Researcher: The binder covers a surface built from two helices and neighbouring loops of 2-amino-4-hydroxy-6-hydroxymethyldihydropteridine pyrophosphokinase, from Alphaproteobacteria.

The target sequence is: MILIALGSNLPGPGGTPRATVEAALAALSRADLSVVACSPWYRSAPVPPSDQPWFVNGVARIAFDGGGPADLMARLHTVEAAFGRRRDGTRNAARTLDLDLLDFDGAISDAGPILPHPRLTDRAFVLLPLADVASDWRHPVDGRPVADLVAALGPIAGIERDETEEDRATPTSR

The starting 79-residue minibinder is: QLPVDLELDIIRVDKGLYRRMRINDSTVYIYEKGNILVIVVKDGEIVTIFAFENEQLVGYRRYRVLEDTDDYLLLRRIN

Folding the sequences together gives this model.
């Protein structure tokens, strides 16, 4: 499986984080990249705790014919940069969009990029949507099922399904 | 050149100019001819349009759906 994580807490003027991650996924889905499945969206509190808006997070399973993991990372970085707007040293520390490569067909790599993503097992906002979109996924290093990784987080706070009608209507997507 | 003028209060989006995809409960239209326009339609009511020049987000607009037909969207700007 090829798996990516999406996150945003800054919609830009007048937009929403959900519209932002959906637009990002659409911008990725060109030529040699297609979206196979998308998780329900989640909302998560900023870590560490702060006055920042809550994030929208999700995981997508994709098909990619444009090369290897480094080529996909370059594609993700290009789309991230497209949503960022810093040109002159005025600064916005918060990004509007985060895109992460989680897994590339079970590849294990220590460089260019590191695979599987080194922080995925620590992140409820990755593991919960990952379990929704790929319940049979196993961590490439140790074979642990995603359900066991979720259980290992212990008590989970500051994250919830986006509890709109969309959350309940997920089976009709596609 | 973009297929719509985002400065207008009312715009018409010709669906035939766009590639279409579904993401959960959203329909997304993508125009790509040099510049990129991404139109996110949530629940058939609110539309967010993202405009990209030279692969950089240069602006976005929000609209209310006035009409959603097989051939077009008719949209009114919210700001």
């Amino acid at each position: 499986m090829i798996l990516i994580a999406l996150g945003s807490n800054l919609p830009g003027p007048g937009g929403t984080p959900r519209a932002t991650v959906e637009a990002a996924l659409a911008a990725l889905s060109r030529a040699d990249l297609s979206v196979v499945a998308c998780s329900p969206w989640y909302r998560s509190a900023p870590v560490p705790p702060s006055d920042q808006p809550w994030f929208v997070n999700g995981v997508a399973r994709i098909a990619f014919d444009g090369g290897g993991p480094a080529d996909l990372m370059a594609r993700l970085h290009t789309v991230e940069a497209a949503f960022g707007r810093r040109r002159d040293g005025t600064r916005n520390a918060a990004r509007t969009l985060d895109l992460d490569l989680l897994d590339f067909d079970g590849a294990i790599s220590d460089a260019g990029p590191i695979l599987p993503h080194p922080r995925l097992t620590d992140r409820a906002f990755v593991l919960l949507p990952l379990a929704d979109v790929a319940s049979d996924w196993r961590h490439p290093v140790d074979g642990r099922p995603v359900a066991d990784l979720v259980a290992a987080l212990g008590p989970i706070a500051g994250i919830e399904r986006d509890e709109t009608e969309e959350d309940r209507a997920t089976p009709t997507s596609r | 050149q973009l297929p719509v003028d985002l400065e207008l209060d009312i715009i018409r989006v010709d669906k035939g100019l766009y590639r279409r995809m579904r993401i959960n409960d959203s329909t997304v239209y993508i125009y790509e001819k040099g510049n990129i326009l991404v139109i996110v339609v949530k629940d058939g009511e609110i539309v967010t349009i993202f405009a990209f020049e030279n692969e950089q987000l240069v602006g976005y607009r929000r609209y209310r759906v006035l009409e959603d037909t097989d051939d077009y969207l008719l949209l009114r700007r919210i700001n």

How do they meet?

Modeller: The binder lays a β-sheet across an alanine-rich target helix, reaching target Phe83 on one side and Cys38 on the other. All structures and effects here are predictions, with no binding measurements behind them. Every substitution is in the binder and is judged against the working design, the best so far.

Researcher: What does phenylalanine 50 to methionine do? The ring rests on target Ala19, Thr20, Ala23 and Phe83.

Modeller: Predicted affinity falls sharply. Met50 keeps only Ala23, and a salt bridge and backbone hydrogen bond elsewhere disappear. A flexible chain probably cannot cover this shallow patch as a broad ring does.

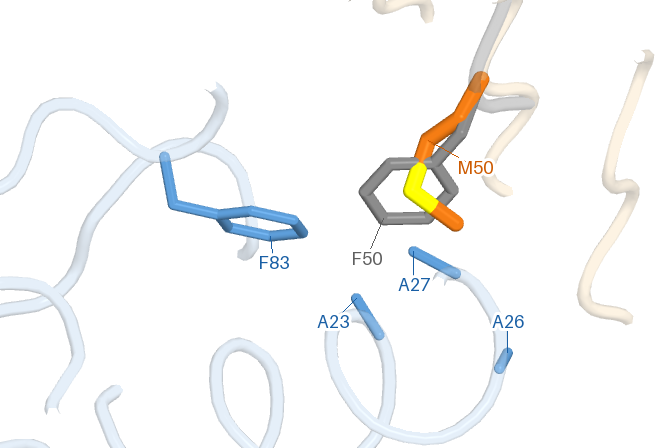
Phenylalanine 50 to methionine near target Ala23 and Phe83, with the old binder laid onto the new pose; close-ups show old side chains gray, new ones orange and target residues blue. Dashes in these pictures mark polar contacts in a single prediction; some don't hold up in repeat predictions, and the text doesn't count them.

Researcher: And arginine 22 to glutamine, a strand position with no lasting target contact?

Modeller: It is predicted to be harmless. Gln22 makes no stable contact either, so the charge seems dispensable.

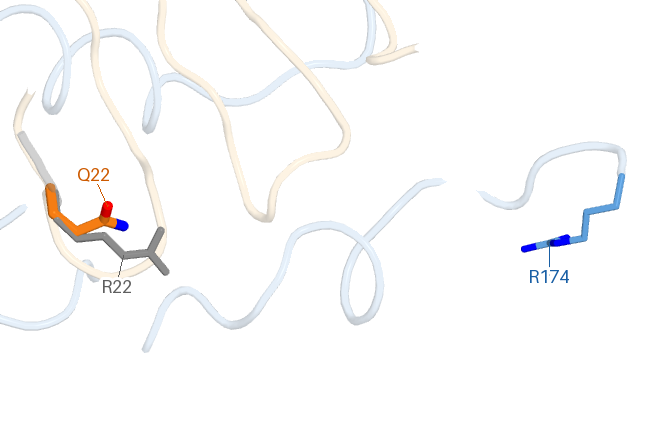
Arginine 22 to glutamine, with target Arg174.

Researcher: Binder Gln56 only grazes target Ala81 and Ala82. What about glutamine 56 to aspartate?

Modeller: That design is a poorer predicted binder. Asp56 gains a salt bridge to target Arg85, and new contacts form with target Arg30, but binder Phe50 loses Thr20. The added ion pairs may not repay the disturbed packing.

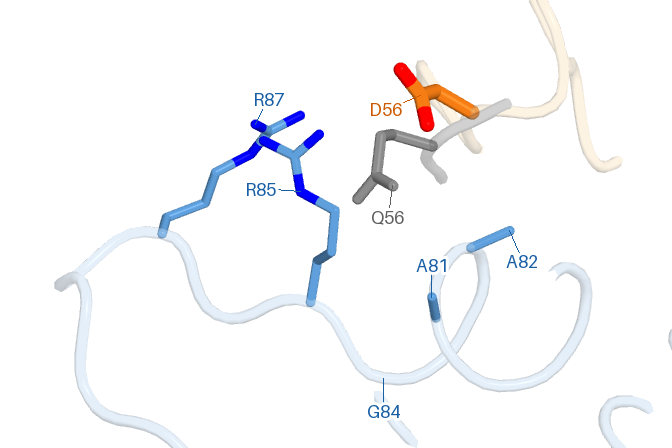
Glutamine 56 to aspartate, with target Ala81, Ala82 and Arg85.

Researcher: How does phenylalanine 52 to glycine fare? This ring lies against target Ala82 and Phe83.

Modeller: Predicted affinity decreases greatly. Gly52 holds neither, and binder Arg62 lets go of target Gly14. Removing the side chain likely leaves a hydrophobic gap and may loosen the strand.

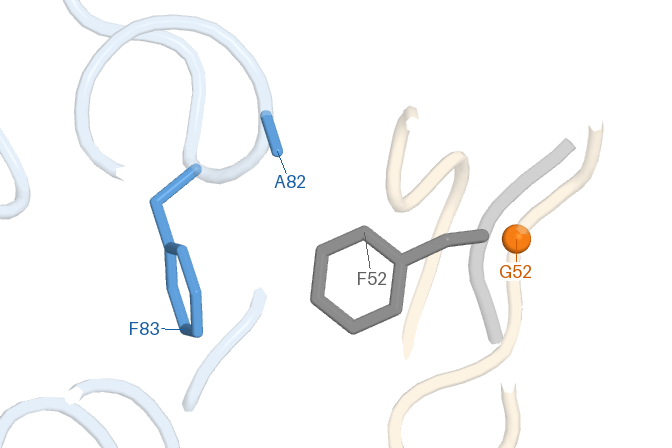
Phenylalanine 52 to glycine, with target Ala82 and Phe83.

Researcher: What about valine 58 to leucine, where the valine has no steady partner on the target?

Modeller: Predicted affinity barely moves. Leu58 finds no partner either. Binder Arg62 again loses target Gly14, suggesting that this contact matters little.

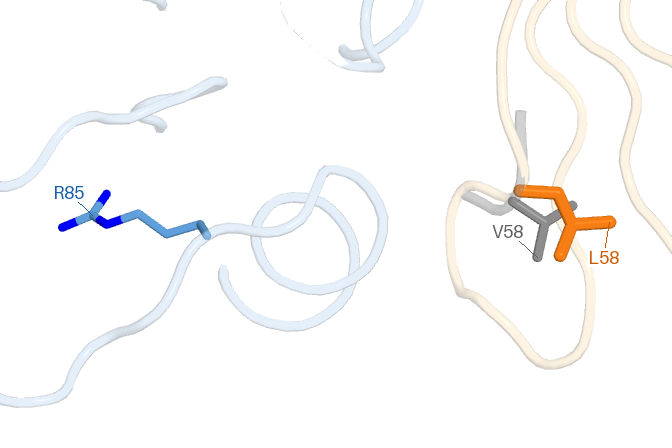
Valine 58 to leucine, with target Arg85.

Researcher: Binder Tyr60 hydrogen-bonds to the backbone of target Gly12 and lies on Gly12, Pro13 and Gly15. What comes of tyrosine 60 to tryptophan?

Modeller: The substitution is predicted to be harmless. Trp60 settles on target Pro11 instead, without the hydrogen bond, so this loop appears to accept different kinds of packing.

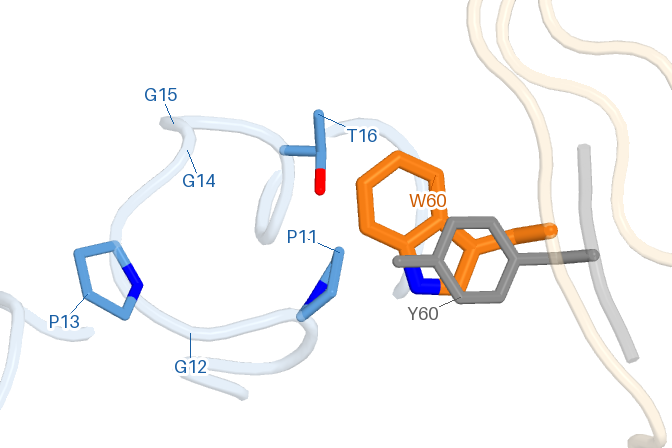
Tyrosine 60 to tryptophan, with the target loop from Pro11 to Thr16.

Researcher: What of asparagine 24 to valine with leucine 57 to tyrosine? Asn24, in a loop, hydrogen-bonds to the backbone of target Ser39. Leu57 touches target Phe83 and shares a backbone hydrogen bond with Ala82.

Modeller: The pair gives a much poorer predicted binder. Val24 contacts target Cys38 and Trp41, and Tyr57 contacts Ala82, but both hydrogen bonds are gone. Losing those anchors may explain it, though neither substitution can be blamed alone.

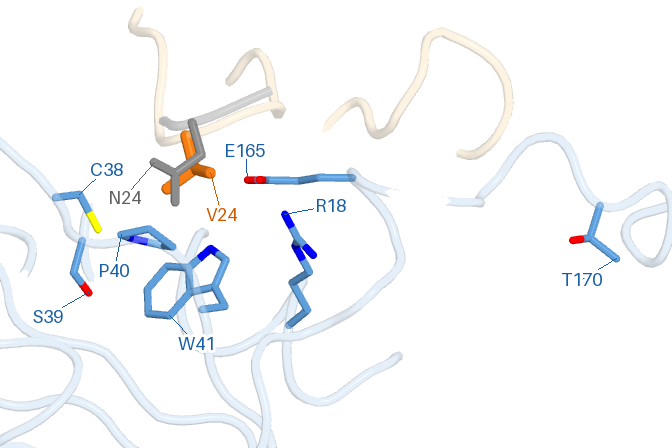
Asparagine 24 to valine, with target Cys38, Ser39 and Trp41.

Researcher: And phenylalanine 52 to leucine, back at the ring on target Ala82 and Phe83?

Modeller: Predicted affinity holds about level. Leu52 gives up Ala82 but keeps Phe83. Taken with the glycine result, this suggests that hydrophobic bulk matters here more than aromaticity.

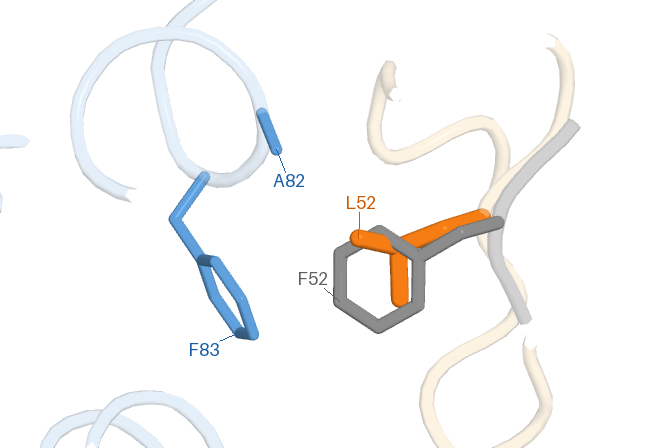
Phenylalanine 52 to leucine, with target Ala82 and Phe83.

Researcher: What about asparagine 24 to proline with serine 26 to histidine? The old residues hydrogen-bond to target Ser39 and Glu22, respectively.

Modeller: Together they are predicted to be very harmful, and the binder has no reliable placement. Proline cannot donate a hydrogen bond and histidine may crowd Glu22, but either explanation is conjecture.

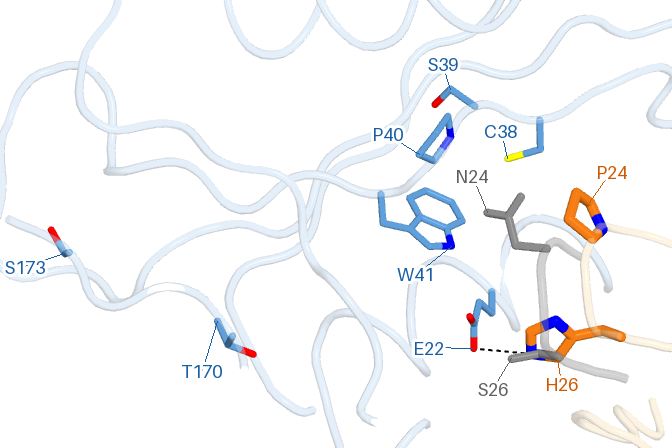
Asparagine 24 to proline and serine 26 to histidine, with target Glu22 and Ser39.

Researcher: How about isoleucine 23 to histidine with arginine 62 to leucine? Ile23 sits against target Glu22, Leu25 and Cys38, while Arg62 touches Gly14 and bonds to its backbone.

Modeller: Predicted affinity falls steeply, leaving no trustworthy binding arrangement. Since the Gly14 contact seemed expendable earlier, a polar ring on the Leu25 patch is the likelier cause, though it is not isolated.

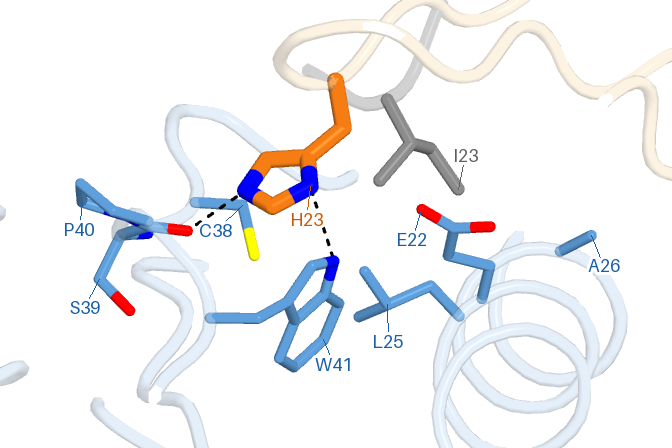
Isoleucine 23 to histidine, with target Glu22, Leu25 and Cys38.

Researcher: What about tyrosine 60 to valine with arginine 62 to methionine? Both old residues pack against and hydrogen-bond to the target's glycine-rich loop.

Modeller: Predicted affinity rises, and this becomes the working design. Val60 touches target Gly14, while Met62 has no persistent contact. Less bulk or charge may let the loop sit more comfortably, but the contacts do not explain the gain, and the credit belongs to the pair.

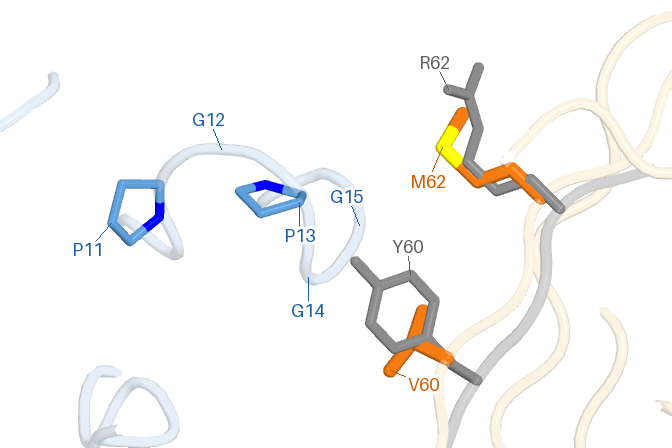
Tyrosine 60 to valine and arginine 62 to methionine, with target Pro11 to Gly15.

Researcher: And asparagine 24 to aspartate with glutamate 55 to serine? Asn24 holds the target's Ser39 backbone, while Glu55, in another loop, just brushes Thr78 and Ala82.

Modeller: This is a far poorer predicted binder, with no dependable pose. Aspartate adds charge and lacks asparagine's side-chain donor, which could matter, but Ser55 may contribute too.

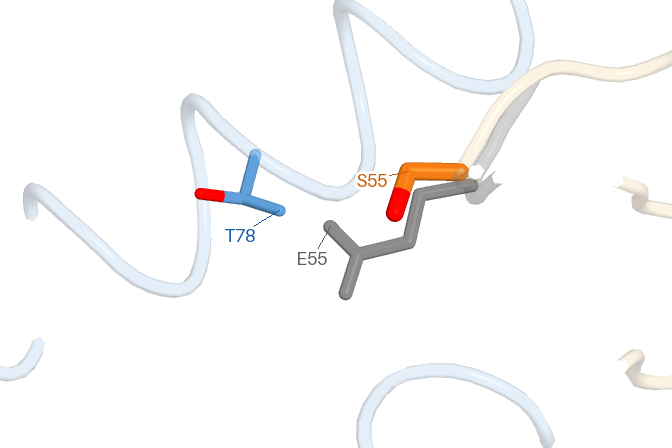
Glutamate 55 to serine near target Thr78, with the variant laid onto the earlier design's pose.

Researcher: What does isoleucine 11 to valine do? It sits in the first strand, with no steady target contact.

Modeller: Predicted affinity increases, so it joins the working design. Val11 still makes no contact, yet binder Leu37 now reaches target Arg30, and Ile39 reaches Ala23 and Ala26. Meanwhile binder Val28 leaves Ala26, and Val38 and Val40 leave Ala23. The smaller side chain may act indirectly, letting the fourth strand present different residues to the helix.

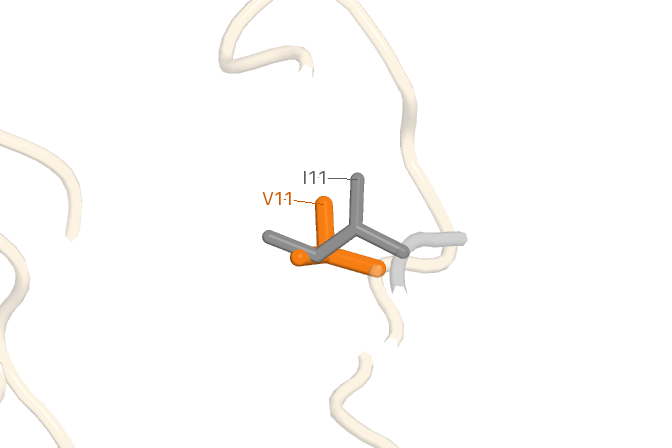
Isoleucine 11 to valine, with no target residue close enough to draw.

Researcher: What about asparagine 24 to aspartate with glutamate 32 to lysine? The asparagine bonds to target Ser39, and the glutamate forms a salt bridge with target Arg30.

Modeller: Predicted affinity drops a long way, and the binder's position becomes uncertain. Lys32 would put a positive charge by Arg30. Asp24 is also suspect, being common to this design and the one with Ser55, but it never appears alone.

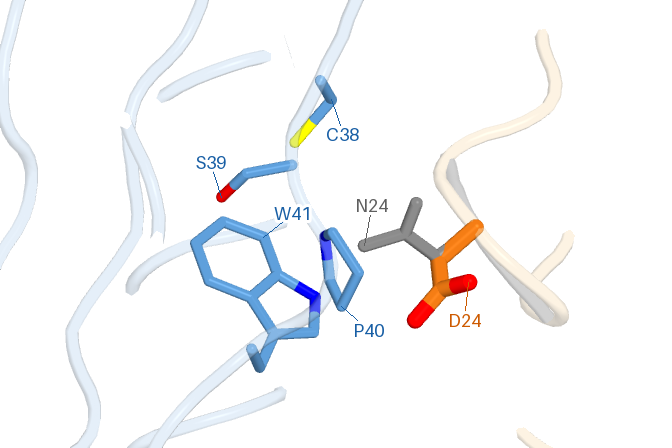
Asparagine 24 to aspartate near target Cys38 to Trp41, with the variant laid onto the earlier design's pose.

Researcher: And aspartate 25 to glutamate? In the working design, this loop residue leans on target Thr164.

Modeller: It is predicted to be harmless. Glu25 keeps Thr164 and approaches the like-charged target Glu166. This edge of the interface probably has room for either length.

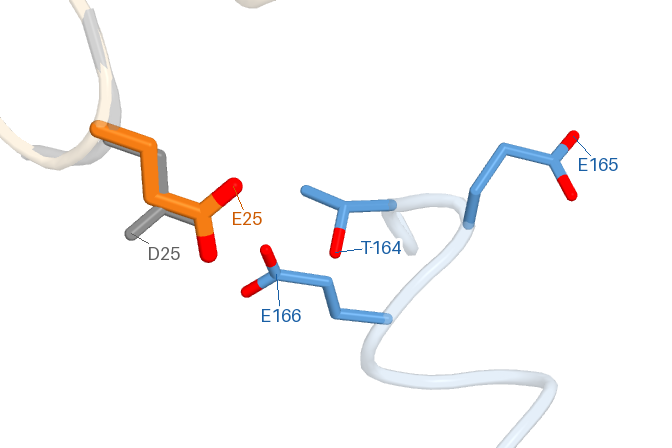
Aspartate 25 to glutamate, with target Thr164, Glu165 and Glu166.

Researcher: How about asparagine 24 to glutamine with isoleucine 39 to leucine? Asn24 has its bond to target Ser39, and Ile39 covers target Ala23, Ala26 and Ala27.

Modeller: Predicted affinity is essentially unchanged, so neither is kept. Gln24 bonds to the target backbone at Cys38 and Ser39 and lies against Pro40 and Trp41. Leu39 loses Ala26, which binder Val28 picks up. Keeping an amide and a branched hydrophobic group likely preserves both roles.

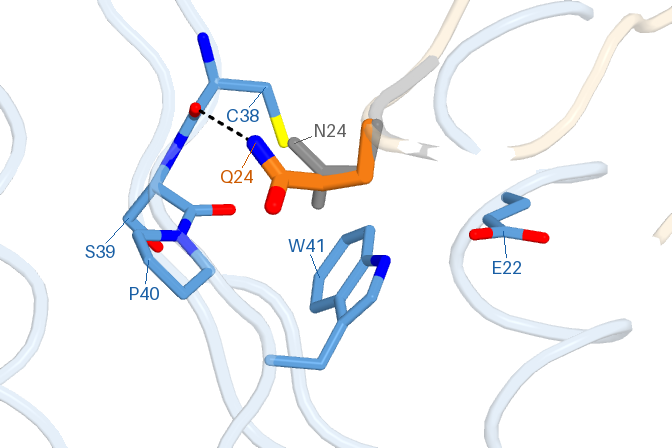
Asparagine 24 to glutamine, with target Cys38, Ser39, Pro40 and Trp41.

Researcher: Which design comes out best?

Modeller: The one carrying isoleucine 11 to valine, tyrosine 60 to valine and arginine 62 to methionine. It is a far better predicted binder than the start, with a confidently modelled interface.

Its sequence is: QLPVDLELDIVRVDKGLYRRMRINDSTVYIYEKGNILVIVVKDGEIVTIFAFENEQLVGVRMYRVLEDTDDYLLLRRIN

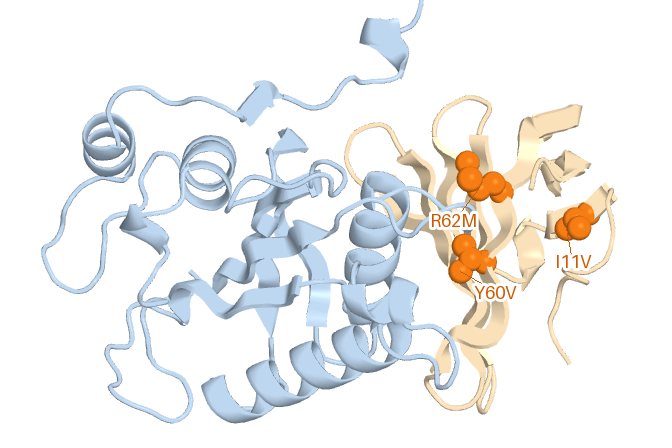
The final complex, with the target pale blue, the binder pale orange and side chains that differ from the start as orange spheres.

Researcher: What does this target want from a binder?

Modeller: The predictions favor a hydrophobic sheet over the target's Ala19, Ala23, Ala26 and Phe83. That means a broad ring at binder position 50, phenylalanine or leucine at 52, and branched side chains at 39 and 41. Valine suits position 11, and Val60 with Met62 suits the glycine-rich loop.

On the less certain evidence of paired substitutions, they favor isoleucine at binder position 23, a neutral amide at 24 for target Ser39, serine at 26 for Glu22, an acid at 32 for Arg30, and leucine at 57 with its backbone bond to Ala82. They argue against methionine at 50, glycine at 52, and aspartate at 56 despite its added salt bridge.